Antibody Fv variants against the Xre/MbcA/ParS-like antitoxin of Marinobacter psychrophilus

The target is the antitoxin Xre/MbcA/ParS-like toxin-binding domain-containing protein, or one domain of it: MKQPDKTLGELQADLVAASQQLFEGDLGAADAWLNRPLRAIGYERPVDCMESAESVRKMLDVIGRLEHGVFN

The starting Fv, with VH and VL each numbered sequentially: VH: QVQLQQPGTELVNPGASLKMSCKTSGYTITSFSLHWVKQTPGQGLEWIGAINAKKDETSYSQKFKGKATLTTDTSSSTAYMQLSSLTSEDSAVYYCARNTFFIFQYWGQGTSVTVSS VL: QIVLTQSPSSLAVSVGEKVTLSCKSSQSLLDEFFDEILLAWYQQKSGRSPKLLLHWVSTRGSGVPDRFTGSGSGTDFTLTISSVKAEDLAVYYCQQSVEVPLTFGGGTKLEIK

Modelled complex:
Amino acid sequence: MKQPDKTLGELQADLVAASQQLFEGDLGAADAWLNRPLRAIGYERPVDCMESAESVRKMLDVIGRLEHGVFN
Amino acid sequence: QVQLQQPGTELVNPGASLKMSCKTSGYTITSFSLHWVKQTPGQGLEWIGAINAKKDETSYSQKFKGKATLTTDTSSSTAYMQLSSLTSEDSAVYYCARNTFFIFQYWGQGTSVTVSS
Amino acid sequence: QIVLTQSPSSLAVSVGEKVTLSCKSSQSLLDEFFDEILLAWYQQKSGRSPKLLLHWVSTRGSGVPDRFTGSGSGTDFTLTISSVKAEDLAVYYCQQSVEVPLTFGGGTKLEIK
């Protein structure tokens, strides 16, 4: 049985949820971070990375590194 | 509110094993890695290892491979560290600590382990 | 592994004095992916667990008073307490998160006299 890949909409929802979790419900801090250019994604803002599954997956990887530290 | 709850003291015999708990609340245990740290007067703070419950992955300091085993029970939101073949050199305070942004913002209160002779 | 060397090992100061604590790393603590230096400072009072003071060199943790500031670059880092209070009696540790095993400095014991 194939598991379907997540849609762009599902990935976008995952990114929003992950950023809110990273800031533990501080929506102001999460919004500020989503608007901050990051070197890890070529100095783009996370908020501008919602347009493709590839860019959303890169952002989810960034959040995962911040959540888990020593694990890649 | 994020809390990490550890038992306060454990008195154990040499040669035994001890499995100590770190009960988490205020967050989902799979969302952030949990780390373990040993503290002694002579060695200070030493990182033992970490567990990523989301991916079921562990990482250990080389010094503690074979001594410490890290597990989680996600249904009870509890992480465990088992120390094997205890000696007096394992007498220490052991902390669990949660990673966020590459730092330990939340720490347990520590478990003081005494290995009696 | 990365060695963090703290100095002095201990010191005693009067309330109101400025204190500067040193942490030197055996290698760079720059994480090139995040373009951030992964050094943290913790305060530990007797009988208690460590408490985060500063992360990424200079960012204060929640509820940490403004008198605690951090600075440094490369391999040389400092924690400054601008006007010491009696409640600052503690051991202060630096810690790196750039590579496994994560390591702590040996600590600086601050006493109030």
């Amino acid at each position: 049985m194939k598991q379907p890949d997540k849609t762009l909409g599902e990935l976008q929802a995952d990114l929003v949820a992950a950023s809110q979790q990273l800031f533990e419900g501080d929506l102001g801090a999460a919004d500020a971070w989503l608007n901050r250019p990051l070197r890890a994604i070529g100095y783009e803002r996370p908020v501008d990375c919602m347009e493709s599954a590839e860019s959303v997956r890169k952002m989810l990887d960034v959040i995962g590194r911040l959540e888990h530290g020593v694990f890649n | 509110q994020v809390q990490l709850q550890q038992p306060g003291t454990e008195l154990v015999n040499p040669g035994a094993s001890l499995k100590m708990s770190c009960k988490t609340s205020g967050y989902t245990i799979t969302s952030f890695s949990l780390h373990w740290v040993k503290q002694t007067p002579g060695q200070g703070l030493e990182w033992i290892g970490a567990i990523n419950a989301k991916k079921d992955e562990t990482s250990y300091s080389q010094k503690f491979k074979g001594k410490a085993t890290l597990t989680t029970d996600t249904s009870s939101s509890t992480a465990y560290m088992q120390l094997s073949s205890l000696t007096s050199e394992d007498s220490a305070v052991y902390y669990c600590a949660r990673n966020t942004f590459f730092i330990f913002q939340y720490w347990g209160q520590g478990t003081s382990v005494t290995v009696s002779s | 592994q990365i060695v963090l060397t703290q100095s002095p090992s201990s010191l005693a100061v009067s309330v109101g004095e400025k204190v500067t604590l040193s942490c030197k790393s055996s290698q760079s603590l720059l994480d090139e992916f995040f373009d951030e230096i992964l050094l943290a400072w913790y305060q530990q009072k007797s009988g208690r667990s460590p408490k985060l003071l500063l992360h990424w060199v200079s960012t204060r943790g929640s509820g940490v008073p403004d008198r605690f500031t951090g600075s440094g670059s490369g391999t040389d880092f400092t924690l400054t307490i601008s006007s010491v209070k009696a409640e600052d009696l503690a051991v202060y540790y630096c810690q790196q998160s750039v590579e496994v095993p994560l390591t702590f400095g040996g600590g600086t014991k601050l006493e109030i006299k």

All structures and outcomes here are computed predictions, and none has been measured in the lab.

Variant 1. Against the starting design, VH Ser31→Val/VL Phe33→Tyr is predicted to win on affinity by a wide margin. In CDR-L1, Tyr33 keeps a ring against target Val62 and Arg65, gives up Ala40, and adds a hydrogen bond to Asp61. In CDR-H1, Val31 trades a hydrogen bond to target Gln21 for packing against it, while its backbone still bonds to His68. The tyrosine hydroxyl, a good partner for a carboxylate, is a plausible source of the gain, but neither mutation is tested alone. The pair becomes the baseline.

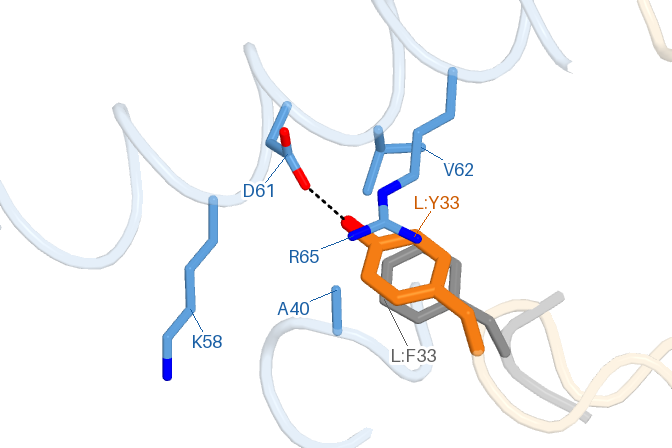
VL Phe33→Tyr near target Asp61, Val62 and Arg65, with the old side chain gray, the new one orange and target residues blue. Only one of the repeated predictions is pictured each time, with dashes for its possible hydrogen bonds; some don't hold up in repeat predictions, and the text doesn't count them.

Variant 2. The model's output for VH Thr30→Glu/Phe32→Ser/Ser59→Gly is greatly impaired binding. VH Phe32 lies against target Leu22, Glu24 and Glu67, and the much smaller serine reaches only Glu67. In CDR-H2, Gly59 all but loses target Phe71, which also slips away from VH Ser33 and Asn52. Glu30, like the threonine before it, only grazes target His68. Lost packing in two places probably explains the drop, and the baseline stays.

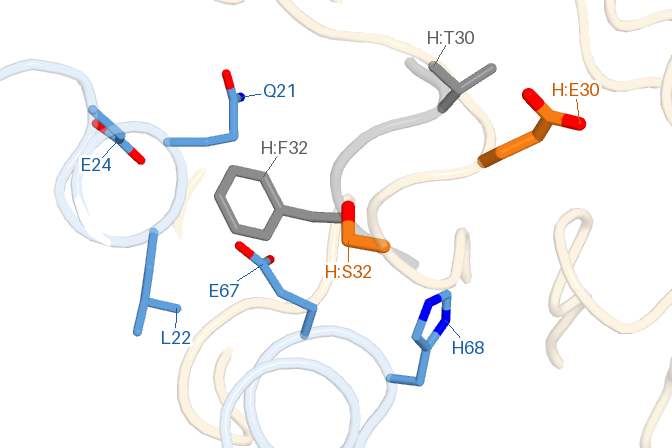
VH Phe32→Ser and Thr30→Glu with target Leu22, Glu24, Glu67 and His68.

Variant 3. VH Val31→Ile/VH Phe102→Met/VL Tyr33→Asn is a probable impairment, and a large one. Ile31 keeps the valine's contacts, and Met102 in CDR-H3 still meets target Leu66 and Gly69. The clearest change is at VL Asn33, which loses the bond to target Asp61 and the packing against Val62 and Arg65. A short amide seems unable to replace the ring, though the other mutations may share the cost.

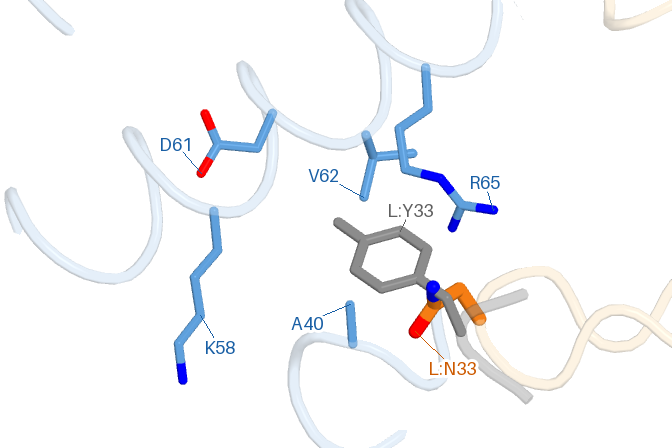
VL Tyr33→Asn with target Asp61, Val62 and Arg65.

Variant 4. Against the baseline, VH Thr100→Lys/VL Tyr33→Arg is predicted to lose heavily on affinity. Where Thr100 in CDR-H3 hardly meets the target, lysine forms a salt bridge with Glu24 and a hydrogen bond to the Leu22 backbone. VL Arg33, however, gives up target Asp61 and Val62 and puts a positive charge beside Arg65. Repulsion and the lost ring may outweigh the new bonds, but the lysine's own effect is unknown.

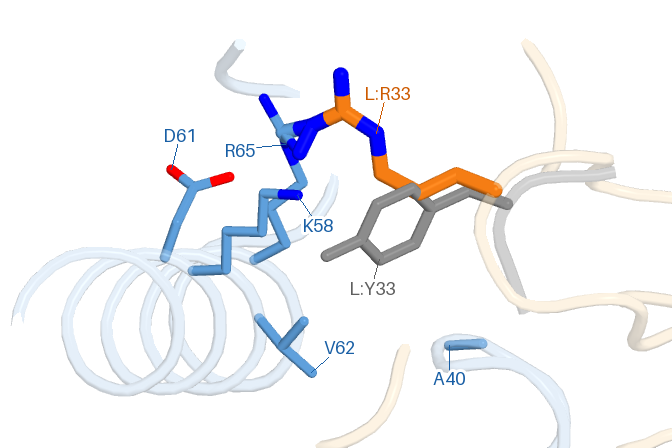
VL Tyr33→Arg with target Asp61, Val62 and Arg65.

Variant 5. For VH Thr100→Gly alone, the model predicts improved binding. Threonine only brushes target Leu22 and Leu66, and glycine only brushes Leu66, so the contacts do not explain the gain. Glycine may let CDR-H3 adopt a more comfortable backbone shape beside VH Phe101 and Phe102. The mutation joins the baseline.

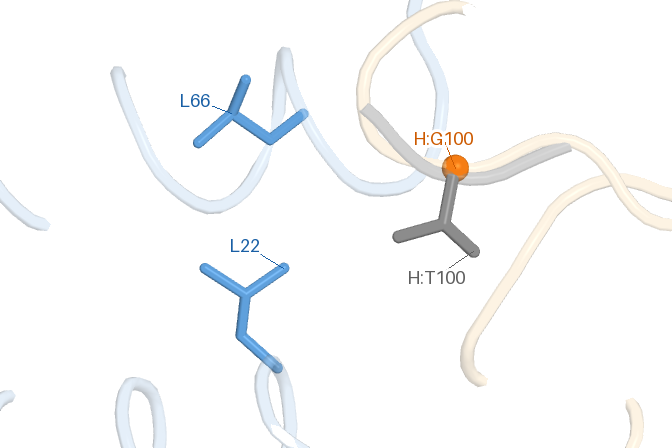
VH Thr100→Gly with target Leu22 and Leu66.

Variant 6. VH Ile51→Leu/VH Arg98→Asn/VL Asp35→Gln is likely to be a severe impairment. The model cannot place this Fv reliably, so only the old contacts can be read. VH Arg98 forms a salt bridge with target Glu24, which neutral asparagine cannot do. VL Asp35 rests against target Arg39 and hydrogen-bonds to Tyr43, while VH Ile51 is marginal to the interface. Removing the two charges is a reasonable suspect.

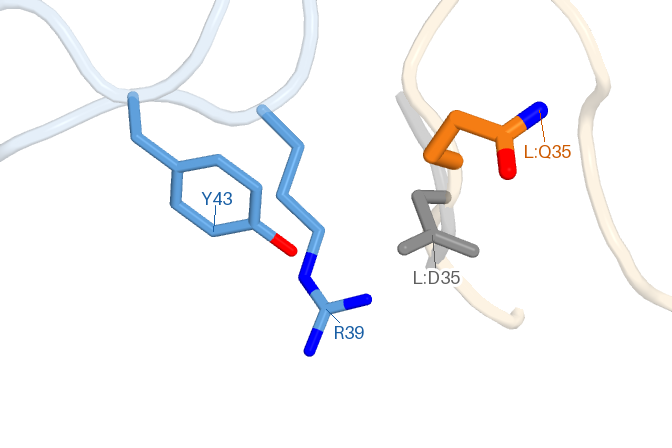
VL Asp35→Gln with target Arg39 and Tyr43.

Variant 7. Against the baseline, VH Asn99→Phe roughly ties on predicted affinity. The asparagine, in CDR-H3, makes only slight contact with target Glu67, whereas the new ring settles against Val70. VL Phe34 also picks up target Val62. The position evidently has room for an aromatic side chain, but the added contact brings no clear benefit, and the baseline keeps Asn99.

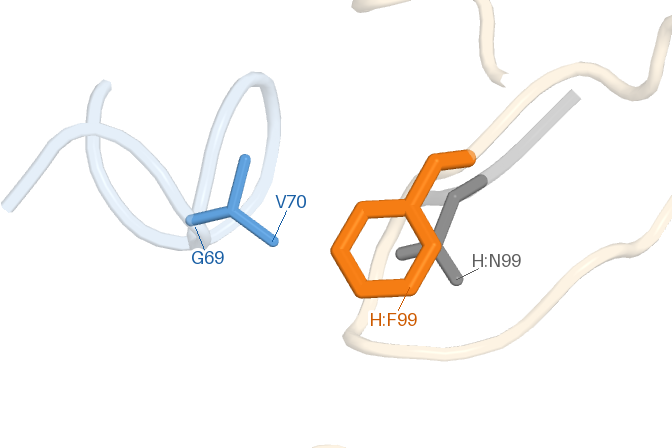
VH Asn99→Phe with target Gly69 and Val70.

Variant 8. Modelled binding for VH Glu57→Gln is essentially unaltered. Both side chains lie against target Phe71 from CDR-H2. They are nearly the same shape, which suggests that this contact depends little on charge. Glu57 stays.

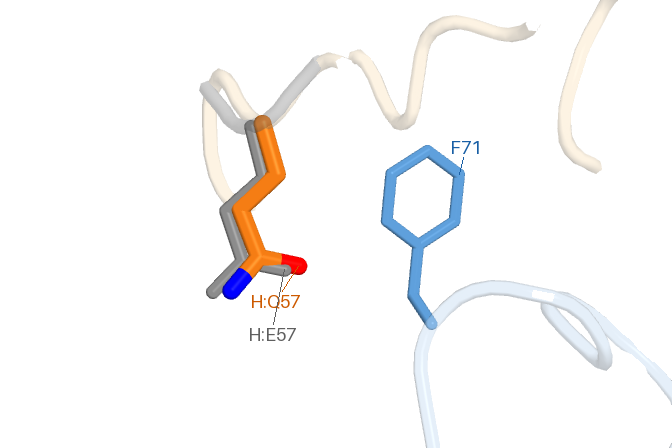
VH Glu57→Gln with target Phe71.

Variant 9. VH Ala50→Glu/VH Asn52→Thr/VL Tyr33→Arg probably impairs binding a great deal, and no dependable complex emerges. In the baseline, VH Ala50 and Asn52 both touch target Phe71, and Asn52 also meets His68. A larger, charged glutamate could crowd the Phe71 ring, and branched threonine could fit differently beside it. VL Arg33 again removes the aromatic cover from target Val62 and Arg65. Any of these could be responsible.

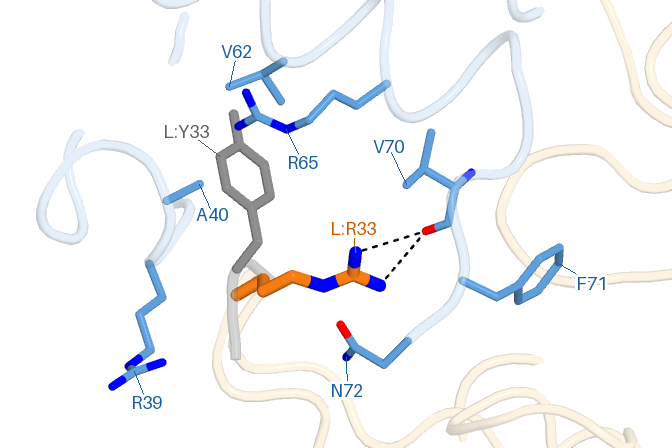
VL Tyr33→Arg with target Arg39, Ala40, Val62 and Arg65.

Variant 10. Against the baseline, VH Asn99→Phe/VL Phe34→Leu/VL Val100→Met is predicted to win on affinity. This time VH Phe99 lies along target Glu67, His68 and Gly69. In CDR-L3, Met100 reaches target Phe71, where valine touched Val70. VL Leu34 gives up the phenylalanine's packing against target Arg65 and Leu66, while VH Phe102 gains Arg65 and VL Tyr33 gains Ala40. Since Phe99 alone is neutral, the gain appears to need one or both VL mutations, perhaps through repacking around the target's C-terminal residues. All three enter the baseline.

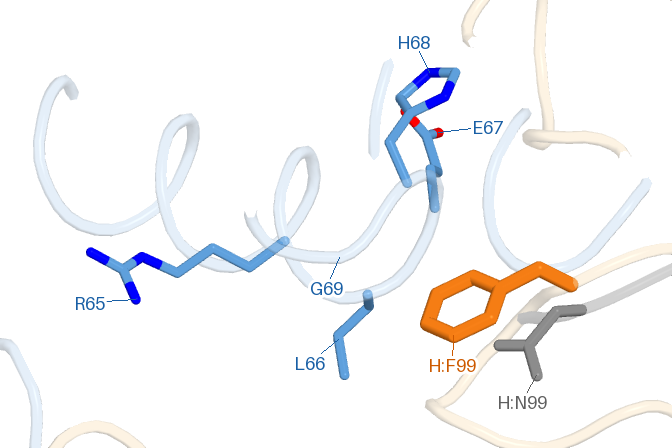
VH Asn99→Phe with target Glu67, His68 and Gly69.

Variant 11. The computed result for VH Gly26→Tyr/Thr30→Tyr/Phe32→His is much weaker binding. Neither tyrosine finds a lasting contact. His32 stays against target Glu24 and Glu67 but swaps packing on Leu22 for a hydrogen bond to its backbone. VH Tyr27 and Thr28 gain contact with target Glu24, yet the backbone bonds from VH Val31 and Ser33 to target Glu67 and His68 disappear. CDR-H1 seems to shift out of register, at a cost the new contacts do not repay.

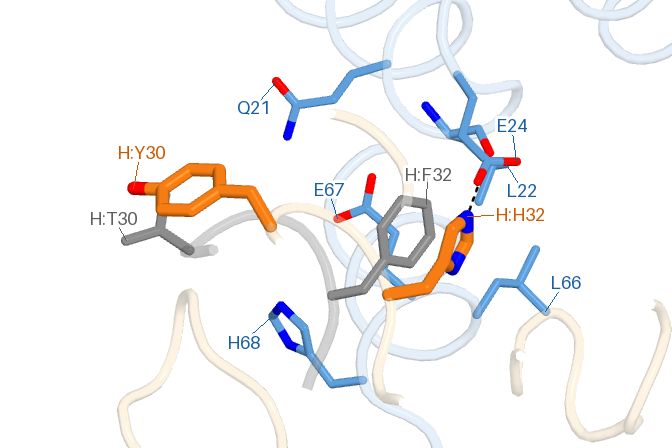
VH Phe32→His and Thr30→Tyr with target Leu22, Glu24, Glu67 and His68.

Variant 12. VH Arg98→Lys is a probable impairment, and a large one for so conservative a mutation. Lysine keeps the salt bridge with target Glu24, and the other changes are small, such as VH Ser33 bonding to the backbone of target His68 in place of its side chain. The contacts do not account for the size of the loss. Arginine's flat guanidinium group may hold the carboxylate better or support the neighbouring loops, so positive charge alone does not seem to be enough.

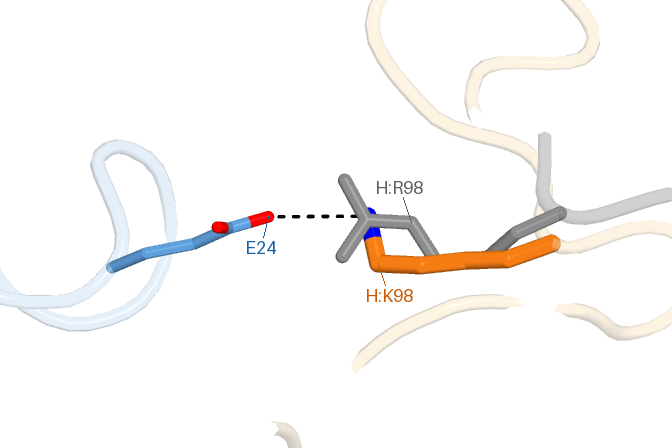
VH Arg98→Lys with target Glu24.

Variant 13. Against the baseline, VH Phe32→Ile/Phe102→Ile is expected to lose badly on affinity, and its position on the target is unresolved. The baseline's Phe32 covers target Leu22, Glu24 and Glu67, and its Phe102 covers Arg65, Leu66 and Gly69. Isoleucine is hydrophobic too, but shorter and branched near the backbone. At least one of these sites probably needs the reach or flatness of a ring.

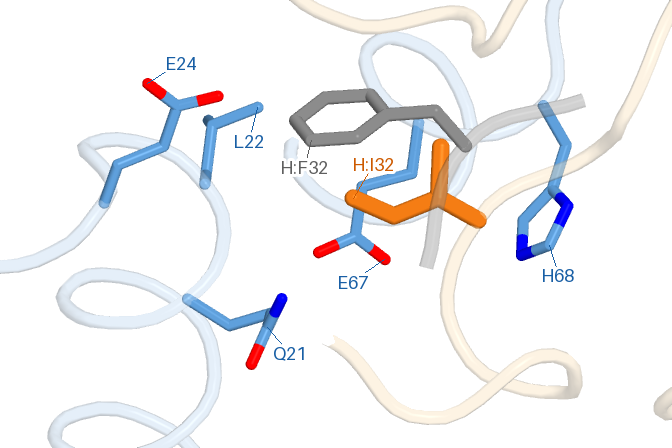
VH Phe32→Ile with target Leu22, Glu24 and Glu67.

Variant 14. The model predicts sharply impaired binding for VH Ser33→Trp/VH Arg98→Gly/VL Tyr33→Phe and offers no trustworthy arrangement of the complex. VH Ser33 sits close against target His68 and Phe71, with backbone bonds to Glu67 and His68, so tryptophan is unlikely to fit. VH Gly98 cannot pair with target Glu24, and VL Phe33 has no hydroxyl for Asp61. The starting design docks with VL Phe33, which points to the VH mutations as the larger problem.

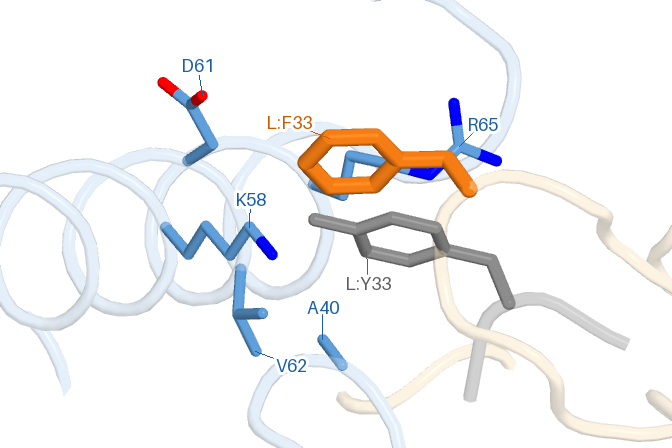
VL Tyr33→Phe with target Ala40, Asp61, Val62 and Arg65.

Variant 15. VH Ser33→Leu/VH Phe102→Leu/VL Tyr33→Gln is likely to impair binding substantially. VH Leu33 still touches target His68 and Phe71 but loses all of the serine's hydrogen bonds, and VH Asn52 loses His68 as well. VH Leu102 keeps target Leu66 and Gly69 but not Arg65, and VL Gln33 merely skims the tyrosine's former partners. A new salt bridge from VL Asp31 to target Arg65 is apparently too little compensation.

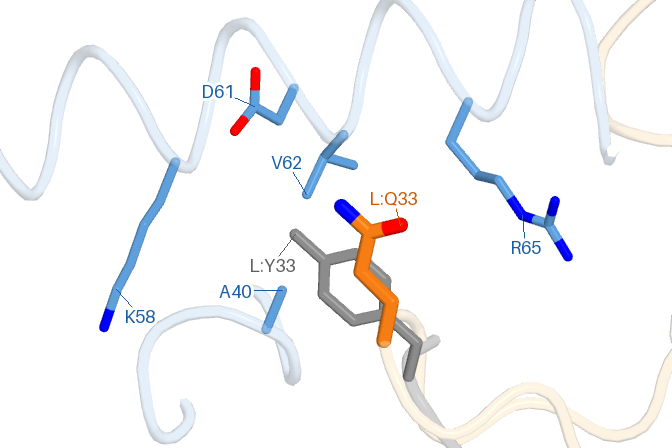
VL Tyr33→Gln with target Ala40, Asp61, Val62 and Arg65.

Variant 16. Against the baseline, VH Phe32→Ile/VH Ser33→Asn/VL Tyr33→Asn loses by a wide margin on predicted affinity, with no credible binding mode. The mutations remove the rings that cover target Leu22 and Val62, and enlarge the serine next to His68. Asparagine can form hydrogen bonds, but may be too bulky at VH 33 and too short at VL 33. Their separate effects cannot be told apart.

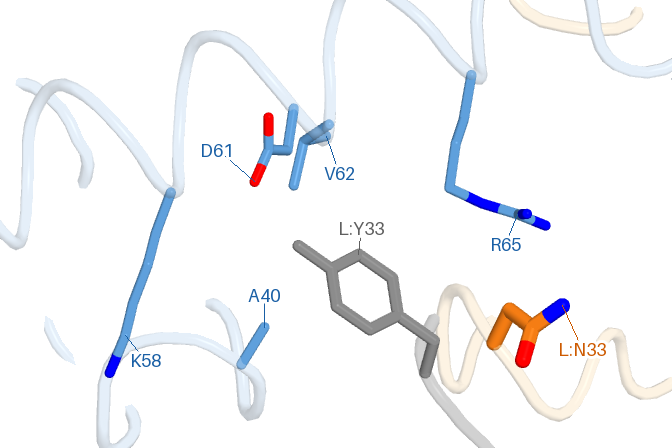
VL Tyr33→Asn with target Ala40, Asp61, Val62 and Arg65.

The best design overall is variant 10, which has a confidently modelled interface and is predicted to bind far better than the start. It carries VH Ser31→Val/Asn99→Phe/Thr100→Gly and VL Phe33→Tyr/Phe34→Leu/Val100→Met.

Its sequence is: VH: QVQLQQPGTELVNPGASLKMSCKTSGYTITVFSLHWVKQTPGQGLEWIGAINAKKDETSYSQKFKGKATLTTDTSSSTAYMQLSSLTSEDSAVYYCARFGFFIFQYWGQGTSVTVSS VL: QIVLTQSPSSLAVSVGEKVTLSCKSSQSLLDEYLDEILLAWYQQKSGRSPKLLLHWVSTRGSGVPDRFTGSGSGTDFTLTISSVKAEDLAVYYCQQSVEMPLTFGGGTKLEIK

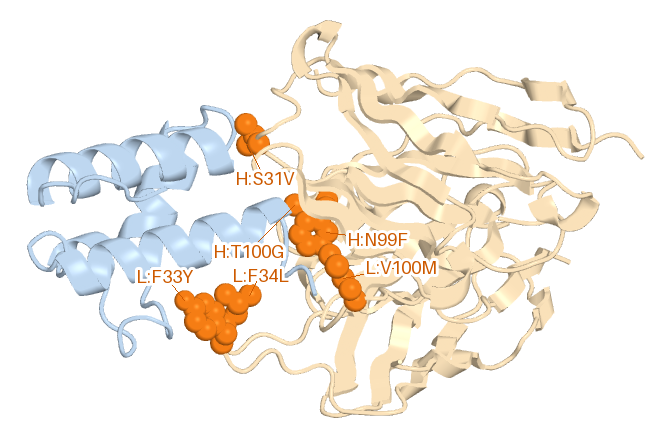
The whole final complex, with the target pale blue, the Fv pale orange and the side chains that differ from the start as orange spheres.

The predictions favor a binder that covers the target's last helix and tail, from Asp61 to Phe71, together with the nearby Gln21 to Glu24. Aromatic side chains do much of this work: VH Phe32 against Leu22 and Glu67, VH Phe102 against Arg65, Leu66 and Gly69, and VL Tyr33 across Ala40, Val62 and Arg65 with its hydroxyl on Asp61. Every variant that replaces one of these fares far worse, though always alongside other mutations. VH Phe101, never mutated, packs against target Leu22, Phe23 and Leu66 and bonds to the Leu66 backbone.

Among the polar contacts, target Glu24 favors arginine at VH 98, where even lysine is predicted to be much worse. Target Glu67 and His68 appear to need a small residue such as serine at VH 33, with the CDR-H1 backbone close enough to hydrogen-bond. VL Asp35 and Glu36 add bonds to target Tyr43 and Arg36, although their individual value is untested.

The models also favor glycine over threonine at VH 100, valine at VH 31 when introduced with VL Tyr33, and VH Phe99 when accompanied by VL Leu34 and Met100. Target Phe71 is held by VH Ala50, Asn52, Glu57 and Ser59 and by VL Met100, and glutamine serves about equally at VH 57. The predictions argue against a positive charge beside target Arg65, bulk at VH 33, charged bulk at VH 50, and trading the established rings or backbone bonds for new polar contacts.